Supplementary note: sequential substitutions in a 75-residue minibinder against the C-terminal domain of Nnr

The target was the YjeF C-terminal domain of the bifunctional NAD(P)H-hydrate repair enzyme Nnr from Pyrobaculum aerophilum.

Target sequence: GPGDFAYLNFTRRADSKKGDHGRVLVIGGSLEYSGAPVYVALAALRAGVDLAVIAAPEPAAYAAKAISPDIIAIPLEGPRLSTKHVDKLASLAERFNVVAMGPGLGVEEETQEAVRELFRRLAGKRAMVIDADALKALRGVRASGAVVYTPHAGEFKALTGAEPPQSLSERMAVVREQAAALGGVILLKGRYDVISDGVRVKVNMTGTPAMTVGGTGDVLTGLVAAFLTKTSDPLEAAAVAAFVNGLAGEDAAAELGFHITASDLIERLPRVIRRY

Starting binder sequence: MMERLEVNLSEESIKEDIKFFKKKKRKQMVKALKLVLVLLREYLEEGTDPDGFKVIAIGDDEIGFAFLDVEKKDN

In silico complex, binder last:
Amino acid sequence: GPGDFAYLNFTRRADSKKGDHGRVLVIGGSLEYSGAPVYVALAALRAGVDLAVIAAPEPAAYAAKAISPDIIAIPLEGPRLSTKHVDKLASLAERFNVVAMGPGLGVEEETQEAVRELFRRLAGKRAMVIDADALKALRGVRASGAVVYTPHAGEFKALTGAEPPQSLSERMAVVREQAAALGGVILLKGRYDVISDGVRVKVNMTGTPAMTVGGTGDVLTGLVAAFLTKTSDPLEAAAVAAFVNGLAGEDAAAELGFHITASDLIERLPRVIRRY
Amino acid sequence: MMERLEVNLSEESIKEDIKFFKKKKRKQMVKALKLVLVLLREYLEEGTDPDGFKVIAIGDDEIGFAFLDVEKKDN
């Protein structure tokens, strides 16, 4: 029915209270990649979460603080996420409703092992969004609790071993099968976003080719994380996030033409969300 | 406002639905139904029974919303 879309309830609740509505921890970044976790955190903040905190290796954490005074970043010793950080991060995560993990982490084996260990400790205890390099570490690792995977085509193949088909019907079938196998929600990004919890499939039609620039996936990750703080249905959170992300991109492209950026999307999020 | 239609998965029925919503100037529902038509043709080409699926087209021209909800029926 009409209530299947959490964004209608989210944007119309005037009595929302601070506290339990939006504490998001973003685990991302590395010596080479410092901007991605910032886009995730900023998107979550603009989507209305109460708190977004980045936990990132020192180079990325310090770079994040330099980008905006709105950024809270906790440095992890060294240039990359590794297993030595896992106990600290697992403890830190207890203060947050949702953990988003992956953007900018890199694919060194020590980092991939840290991702796997964090996933095993945290899934089932907090809702999680798994994106980017974290997807590449989790083939064959089953989810528990609310987990949303946000792959593009190449990351889908890395995560599942399956090449995403070109036809819509086959993409829907493969995404449904793989979500069931992983035990989580898969949001496969594309011309049409295909989203499944292993049973239901939703197809999002918002978005524009202009969104093929870097960082728009990080914005989507932040939106999924934000909406996971608002609904108990991770499929609904993913679907609304895909819709909002695509609409922000369409709005930006209508004003700015083909050359939009992730920052352009983030700027528009409050306007897009408030309309609903 | 937002319109929902459980689509009868036949080419004739979907084309009639598209014509109906075009006459009413419901652009987002037309967009959704055109994608359902693509989906139906893919099912038929692949030998997949369309009656095995429940497809809901959703559109709202005020907010630009166009979505498909698809559910495989139990076998």
């Amino acid at each position: 029915g009409p209530g299947d879309f959490a964004y209608l309830n989210f944007t119309r609740r005037a009595d929302s209270k601070k506290g339990d509505h939006g504490r998001v921890l973003v685990i991302g970044g590395s010596l080479e990649y410092s901007g991605a976790p910032v886009y995730v955190a900023l998107a979550a903040l603009r989507a209305g979460v109460d708190l977004a905190v980045i936990a990132a290796p020192e180079p990325a954490a310090y770079a994040a603080k330099a980008i905006s005074p709105d950024i809270i970043a906790i440095p992890l010793e060294g240039p990359r996420l590794s297993t030595k950080h896992v106990d600290k991060l697992a403890s830190l995560a207890e203060r947050f409703n949702v953990v988003a993990m992956g953007p900018g982490l890199g694919v060194e084996e020590e980092t991939q092992e840290a991702v796997r260990e964090l996933f095993r400790r945290l899934a089932g205890k907090r809702a999680m969004v798994i994106d980017a390099d974290a997807l590449k570490a989790l083939r064959g690792v089953r989810a528990s609790g609310a987990v949303v995977y946000t792959p593009h085509a190449g990351e889908f193949k890395a995560l599942t071993g399956a090449e995403p088909p070109q036809s819509l019907s086959e993409r829907m079938a493969v995404v449904r099968e793989q979500a069931a196998a992983l035990g989580g929600v898969i949001l496969l990004k594309g011309r049409y976003d295909v989203i499944s919890d292993g049973v239901r499939v939703k197809v999002n039609m918002t978005g524009t080719p202009a969104m093929t620039v870097g960082g728009t996936g990080d914005v989507l990750t932040g939106l999924v994380a934000a909406f996971l703080t608002k609904t108990s249905d991770p499929l609904e959170a993913a679907a609304v996030a895909a819709f909002v992300n695509g609409l922000a991109g369409e709005d930006a492209a209508a004003e700015l033409g083909f050359h939009i950026t992730a920052s352009d999307l983030i700027e528009r999020l409050p306007r897009v969300i408030r309309r609903y | 406002m937002m319109e929902r239609l459980e689509v009868n998965l036949s080419e004739e029925s979907i084309k009639e639905d598209i014509k109906f919503f075009k006459k009413k100037k419901r652009k987002q529902m037309v967009k959704a139904l055109k994608l359902v038509l693509v989906l139906l043709r893919e099912y038929l080409e692949e030998g997949t029974d369309p009656d095995g699926f429940k497809v809901i087209a959703i559109g709202d021209d005020e907010i630009g919303f166009a979505f498909l909800d698809v559910e495989k029926k139990d076998n």

All structures and binding effects reported here were inferred by computation; none was observed in an experiment.

The first candidate carried the single substitution A66→L, in strand 3 of the binder, and ranked about level with the parent, which was kept. A66 had rested against the target's M205. L66 did the same and added a backbone-to-backbone hydrogen bond with M205, but binder residue K31 lost both its side-chain hydrogen bond to the M205 backbone and its packing there, and L68 also moved off M205. The larger side chain probably gained at one point about what its neighbours gave up.

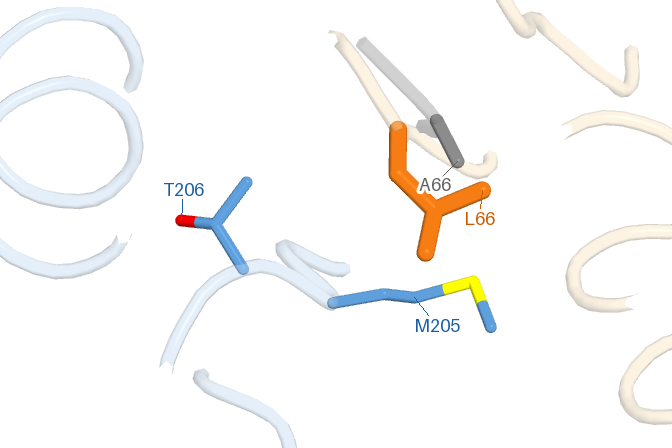
Close-up of A66→L, with the old side chain in gray, the new one in orange and the target's M205 and T206 in blue. Dashes in these pictures mark polar contacts in a single prediction; a bond that most other predictions lack is treated as absent in the text.

The second candidate, R4→Q in strand 1, ranked far worse, and the parent stayed in place. R4 had made only marginal contact with the target's P2 and D4, and Q4 kept only a slight touch on D4. Glutamine is neutral, so the loss of a positive charge near the acidic D4 may have contributed, although such thin contacts do not account for so large a predicted loss.

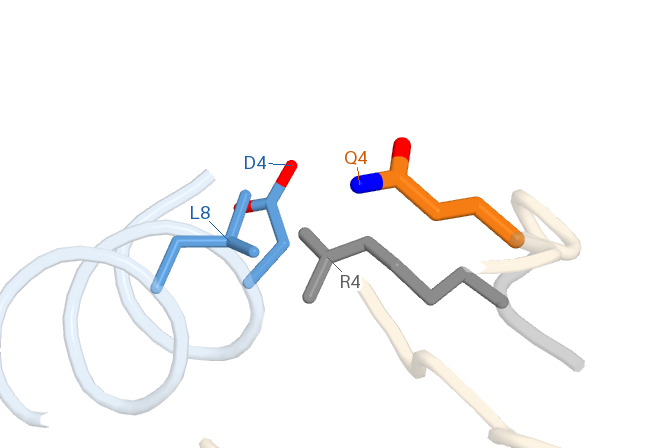
Close-up of R4→Q near the target's D4 and L8, with the old binder laid onto the new pose.

In the third candidate, A32→I on helix 2 was predicted to leave affinity essentially unchanged, and it was not carried forward. A32 had grazed the target's M205, whereas I32 packed firmly against it. In exchange, K31 lost its side-chain hydrogen bond to the M205 backbone and L68 lost its packing on the same residue. The added hydrophobic contact was plausibly offset by these losses.

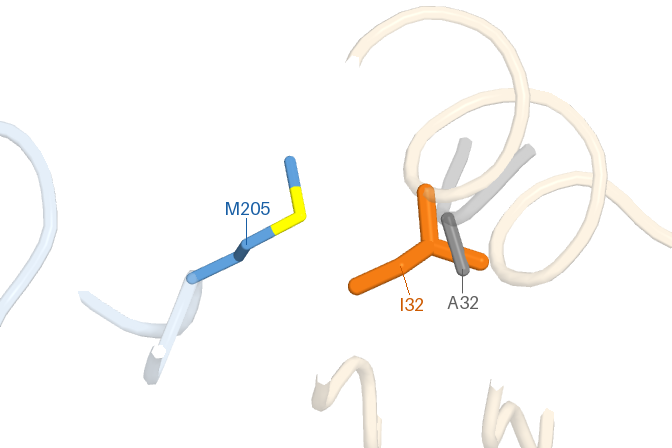
Close-up of A32→I beside the target's M205.

The fourth candidate combined E42→V on helix 2 with F53→L in strand 2, and was predicted to bind far more weakly than the parent, which was retained. The E42 side chain had formed hydrogen bonds with the backbone of the target's L168 and S169 and with the S169 side chain, while packing on S167 and L168. F53 had no lasting contact with the target. The model gave no reliable placement for the variant. Valine cannot form those side-chain hydrogen bonds, which is a likely cause, but the two substitutions were not tested apart.

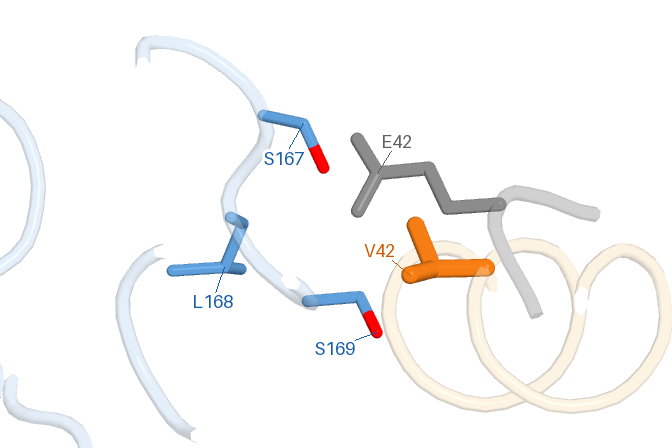
Close-up of E42→V facing the target's S167, L168 and S169.

The fifth candidate, D69→N in strand 3, was expected to reduce affinity severely, so the parent was unchanged. D69 had formed a salt bridge with the target's K202. Asparagine is close to aspartate in size but carries no charge, and the variant could not be placed with confidence. Because this was a single substitution, the predicted loss belongs to it, and the missing negative charge opposite K202 is the simplest explanation.

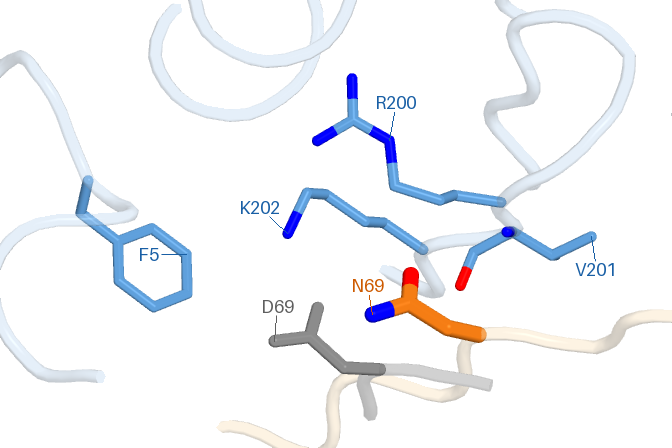
Close-up of D69→N near the target's F5, R200, V201 and K202, with the variant laid onto the earlier design's pose.

For the sixth candidate, L68→Q in strand 3, the result was again a large predicted loss, and the parent remained. The L68 side chain had packed on the target's V203 and M205, while its backbone was hydrogen-bonded to that of V203. No dependable pose emerged for Q68. A polar side chain was probably a poor exchange for leucine against two hydrophobic residues.

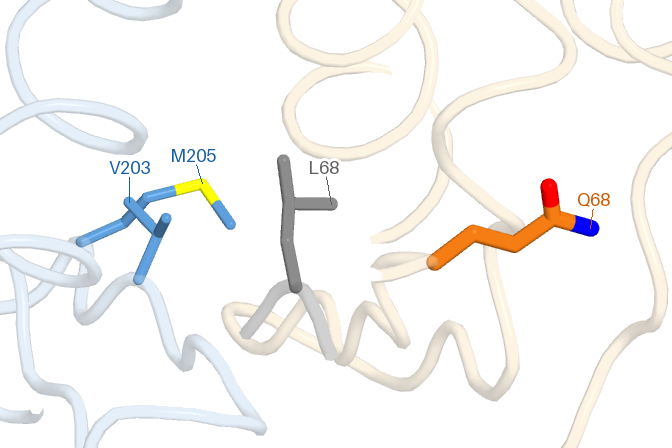
Close-up of L68→Q near the target's V203 and M205, with the variant laid onto the earlier design's pose.

The seventh candidate paired M2→I, in the loop at the start of the chain, with F67→M in strand 3; it ranked better and became the parent, so both substitutions were carried forward. Residue 2 shifted from the target's P2 to its L8. F67 had packed on the target's K202, V203, N204, A239 and F243, and M67 kept K202, N204 and A239 only. The contact list therefore shrank at position 67 and does not explain the predicted gain. Nor can the gain be assigned to either substitution.

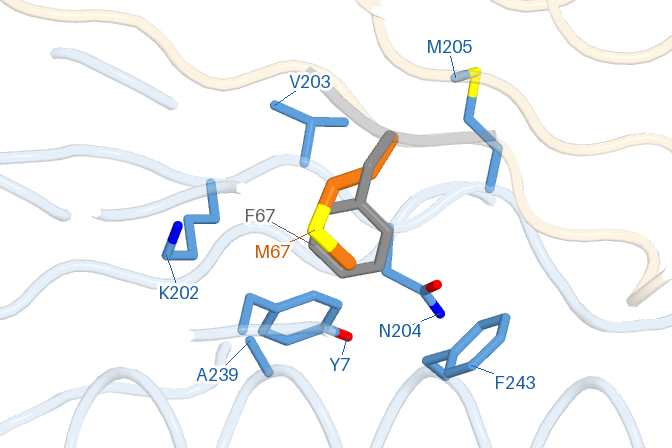
Close-up of F67→M among the target's Y7, K202, V203, N204, M205, A239 and F243.

The eighth candidate brought together L35→A and E46→Q on helix 2 and D69→P in strand 3, and it ranked far worse, leaving the parent as it was. L35 had packed on the target's L168, Y192 and M205, but A35 reached only M205. E46 had hydrogen-bonded to S167 and S169 while lying near the like-charged E170; Q46 kept only the bond to S169. P69 lost the salt bridge with K202 and rested on V199 instead. The whole binder also adopted a different pose. Loss of the charge pair with K202 is one plausible contributor, but the three effects cannot be separated.

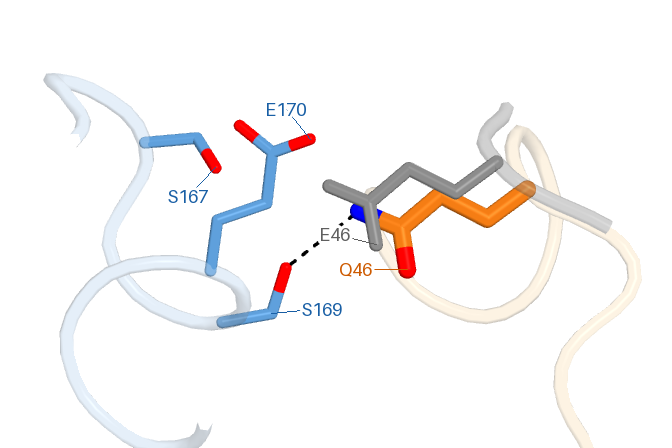
Close-up of E46→Q near the target's S167, S169 and E170.

With F65→L in strand 3, the ninth candidate was predicted to bind more tightly, and it became the new parent. F65 had packed on the target's Y7 and F243. L65 kept F243 and exchanged Y7 for F5. This was a single substitution, so the predicted gain is its own. The smaller, non-aromatic side chain may simply have fitted better between the two phenylalanines, though the contacts alone do not prove it.

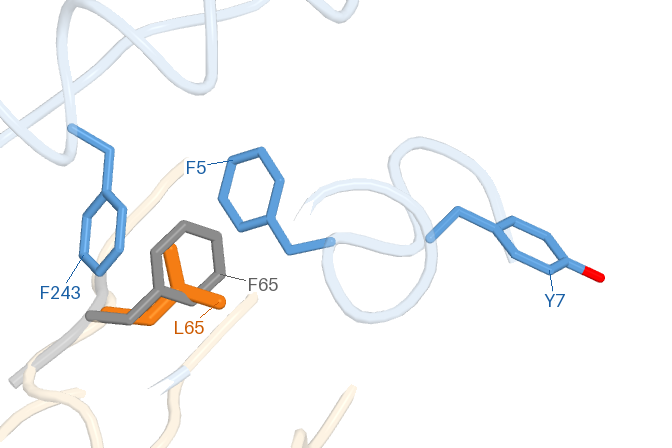
Close-up of F65→L near the target's F5, Y7 and F243.

The tenth candidate carried E42→W on helix 2 together with A66→Y and K72→E in strand 3, and was expected to hurt binding badly; the parent was kept. In the parent, E42 held its hydrogen bonds to the target's L168 and S169, A66 paired through its backbone with M205, and K72 lay near the like-charged R176. None of the three new residues received a trustworthy position. Replacing E42 with a bulky aromatic residue probably cost the hydrogen bonds to S169 and the L168 backbone, but the share of each substitution is unknown.

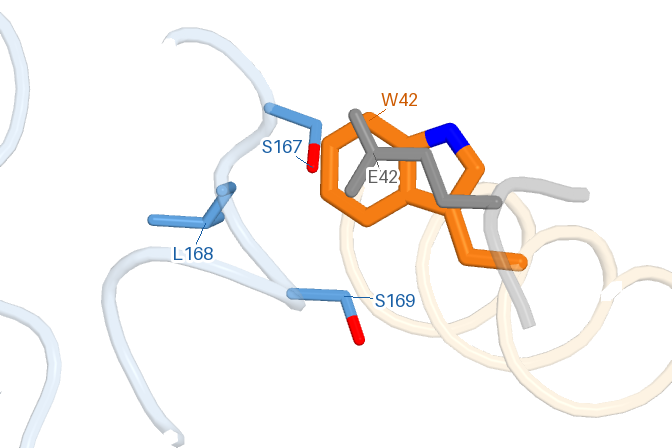
Close-up of E42→W facing the target's S167, L168 and S169.

The eleventh candidate, K31→A on helix 2 with L68→F in strand 3, also ranked far worse and was not adopted. A31 merely brushed the target's M205, where the K31 side chain had packed and hydrogen-bonded to the backbone. F68 kept the backbone pairing and the packing with V203 and even added contact with M172. Elsewhere, E46 lost its hydrogen bond to S167 and its packing on E170. The loss of the lysine's hydrogen bond may have mattered, but the larger side chain at position 68 could equally have been at fault.

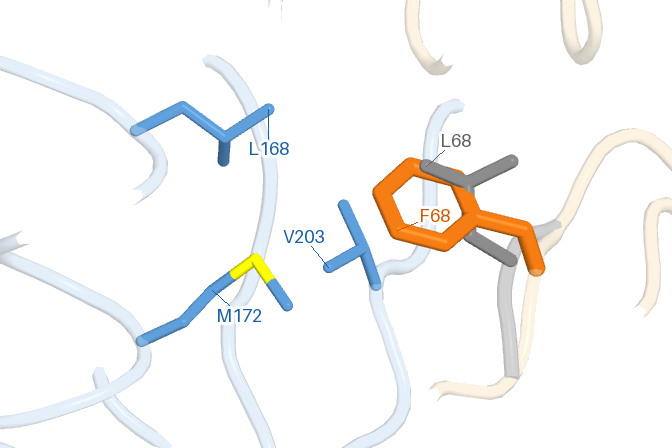
Close-up of L68→F near the target's L168, M172 and V203.

The twelfth candidate tested A66→R alone, in strand 3, and a large loss of affinity was predicted, so the parent stood. A66 had packed on the target's M205 and shared a backbone-to-backbone hydrogen bond with it. The model found no convincing pose with R66. A long, charged side chain in place of a small one may have been hard to accommodate in this parent.

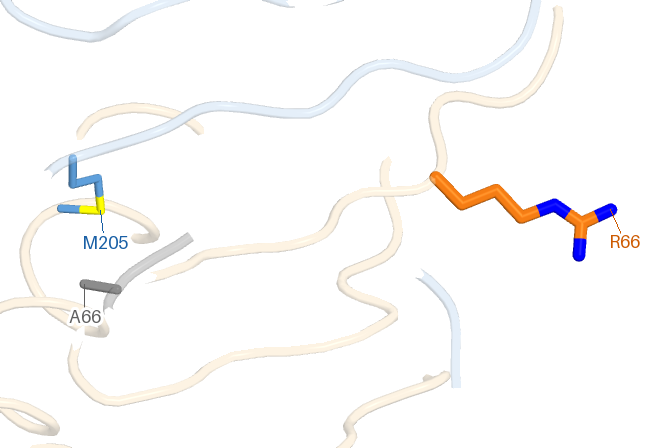
Close-up of A66→R near the target's M205, with the variant laid onto the earlier design's pose.

The thirteenth candidate, K72→P in strand 3, ranked about equal to the parent, which was not replaced. K72 had sat near the target's R176, an unfavourable pairing of like charges, while P72 packed against R176 without a charge. Against that, L65 lost its packing on F5. Relief from repulsion and the loss of a hydrophobic contact may roughly have cancelled.

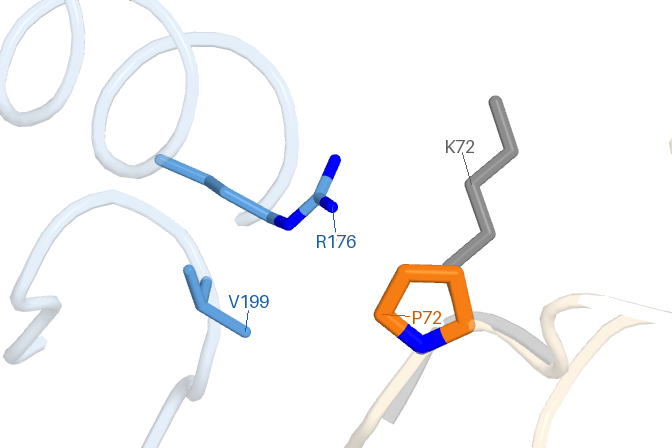
Close-up of K72→P near the target's R176 and V199.

The fourteenth candidate, I63→T in a loop of the binder, was likewise predicted to make little difference, and the parent was kept. I63 had packed on the target's F243 and Y276, with its backbone hydrogen-bonded to Y276. T63 preserved the backbone bond and the contact with Y276 but gave up F243. R4 gained packing on D4, and L65 lost its contact with F5. The smaller, more polar threonine seems to have been tolerated here.

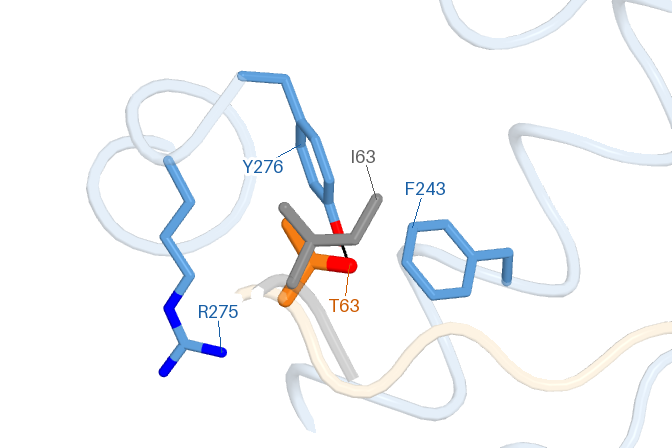
Close-up of I63→T near the target's F243, R275 and Y276.

In the fifteenth candidate, R4→K in strand 1 produced no appreciable predicted change, and it was not carried forward. R4 had packed on the target's G1 and formed a salt bridge with D4; K4 only skimmed D4 and F5. Lysine retains the positive charge, which may be why the weaker contact cost so little.

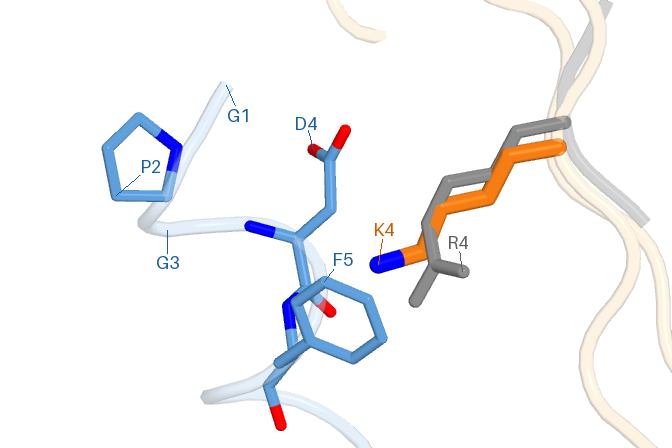
Close-up of R4→K near the target's G1, P2, G3, D4 and F5.

The sixteenth candidate combined A32→M on helix 2, I58→W in strand 2 and L68→W in strand 3, and was predicted to bind far more weakly, so the parent was retained. All three new side chains gained contact: M32 with the target's M205, W58 with G3, and W68 with L168 and M205 in addition to V203. Meanwhile E46 lost its packing on E170, L65 on F5 and A66 on M205. The added bulk may have disturbed these neighbours, but the substitution responsible was not isolated.

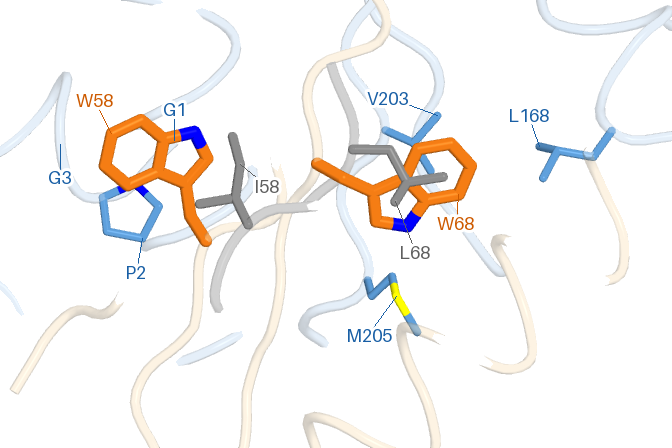
Close-up of L68→W and I58→W, with the target's G1, P2, G3, L168, V203 and M205.

The seventeenth candidate joined Y43→W on helix 2, I63→T in the loop and A66→R in strand 3; it ranked better than the parent and replaced it, with all three substitutions kept. W43 touched the target's S169 and M172 only lightly, where Y43 had packed on S169, and T63 made faint contacts with Y7, F243, L247 and R275. R66 kept the backbone pairing with M205, added a side-chain hydrogen bond to the M205 backbone, packed on M205 and T206, and formed a salt bridge with E250. K72 gained packing on R176, while K31 lost its packing on M205. The new charge pair with E250 is a reasonable source of the predicted gain, yet A66→R alone had ranked far worse and I63→T alone about the same. The benefit therefore appears to depend on the combination, and Y43→W was never tested by itself.

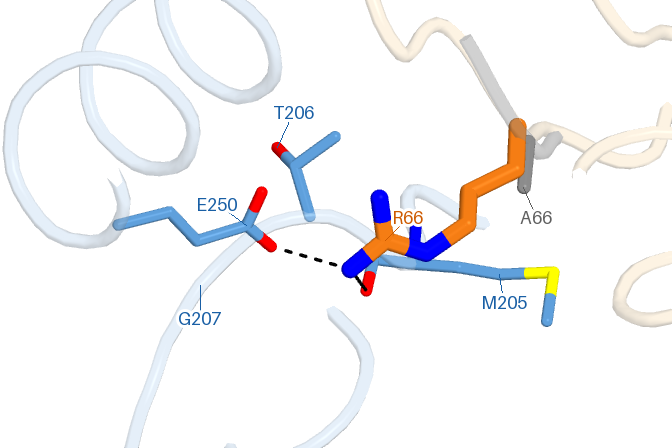
Close-up of A66→R near the target's M205, T206, G207 and E250.

This seventeenth candidate was the best design overall and ranked far better than the starting binder. It differed from the start by M2→I, Y43→W, I63→T, F65→L, A66→R and F67→M.

Final binder sequence: MIERLEVNLSEESIKEDIKFFKKKKRKQMVKALKLVLVLLREWLEEGTDPDGFKVIAIGDDETGLRMLDVEKKDN

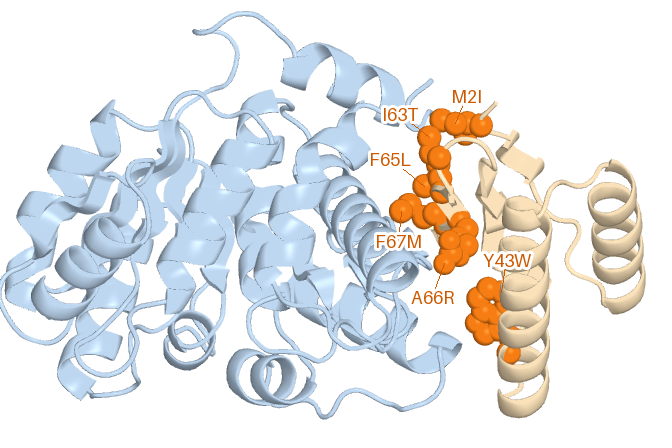
The whole final complex, with the target in pale blue, the binder in pale orange and the side chains that differ from the start as orange spheres.

Taken together, the predictions favor a binder that meets this target with one helix and one edge strand. On the helix, position 42 is best left as glutamate, whose side chain hydrogen-bonds to S169 and to the backbone of L168 and S169; both replacements, valine and tryptophan, coincided with large predicted losses, though always alongside other changes. L35 and L39 supply hydrophobic packing around L168, Y192, M205 and M172; alanine at 35 appeared only in a failing combination, and 39 was never varied.

On the strand, position 69 calls for a negative charge opposite K202, since asparagine alone was predicted to be very costly. Position 68 favors leucine against V203: glutamine alone ranked far worse, and phenylalanine and tryptophan did so in combinations. Position 65 favors leucine over phenylalanine beside F5 and F243. Methionine at 67 was favored only together with M2→I. Arginine at 66 can reach E250, but the predictions support it only in company with W43 and T63, while leucine there was neutral.

At the edge of the interface, position 4 appears to need a positive charge near D4, as lysine was tolerated and glutamine was not. Positions 63 and 72 accepted threonine and proline, respectively, with little predicted change. The main things to avoid are removing the charge at 69, placing a polar side chain at 68, and assuming that extra contacts mean tighter binding: several bulkier side chains touched more of the target without any predicted benefit.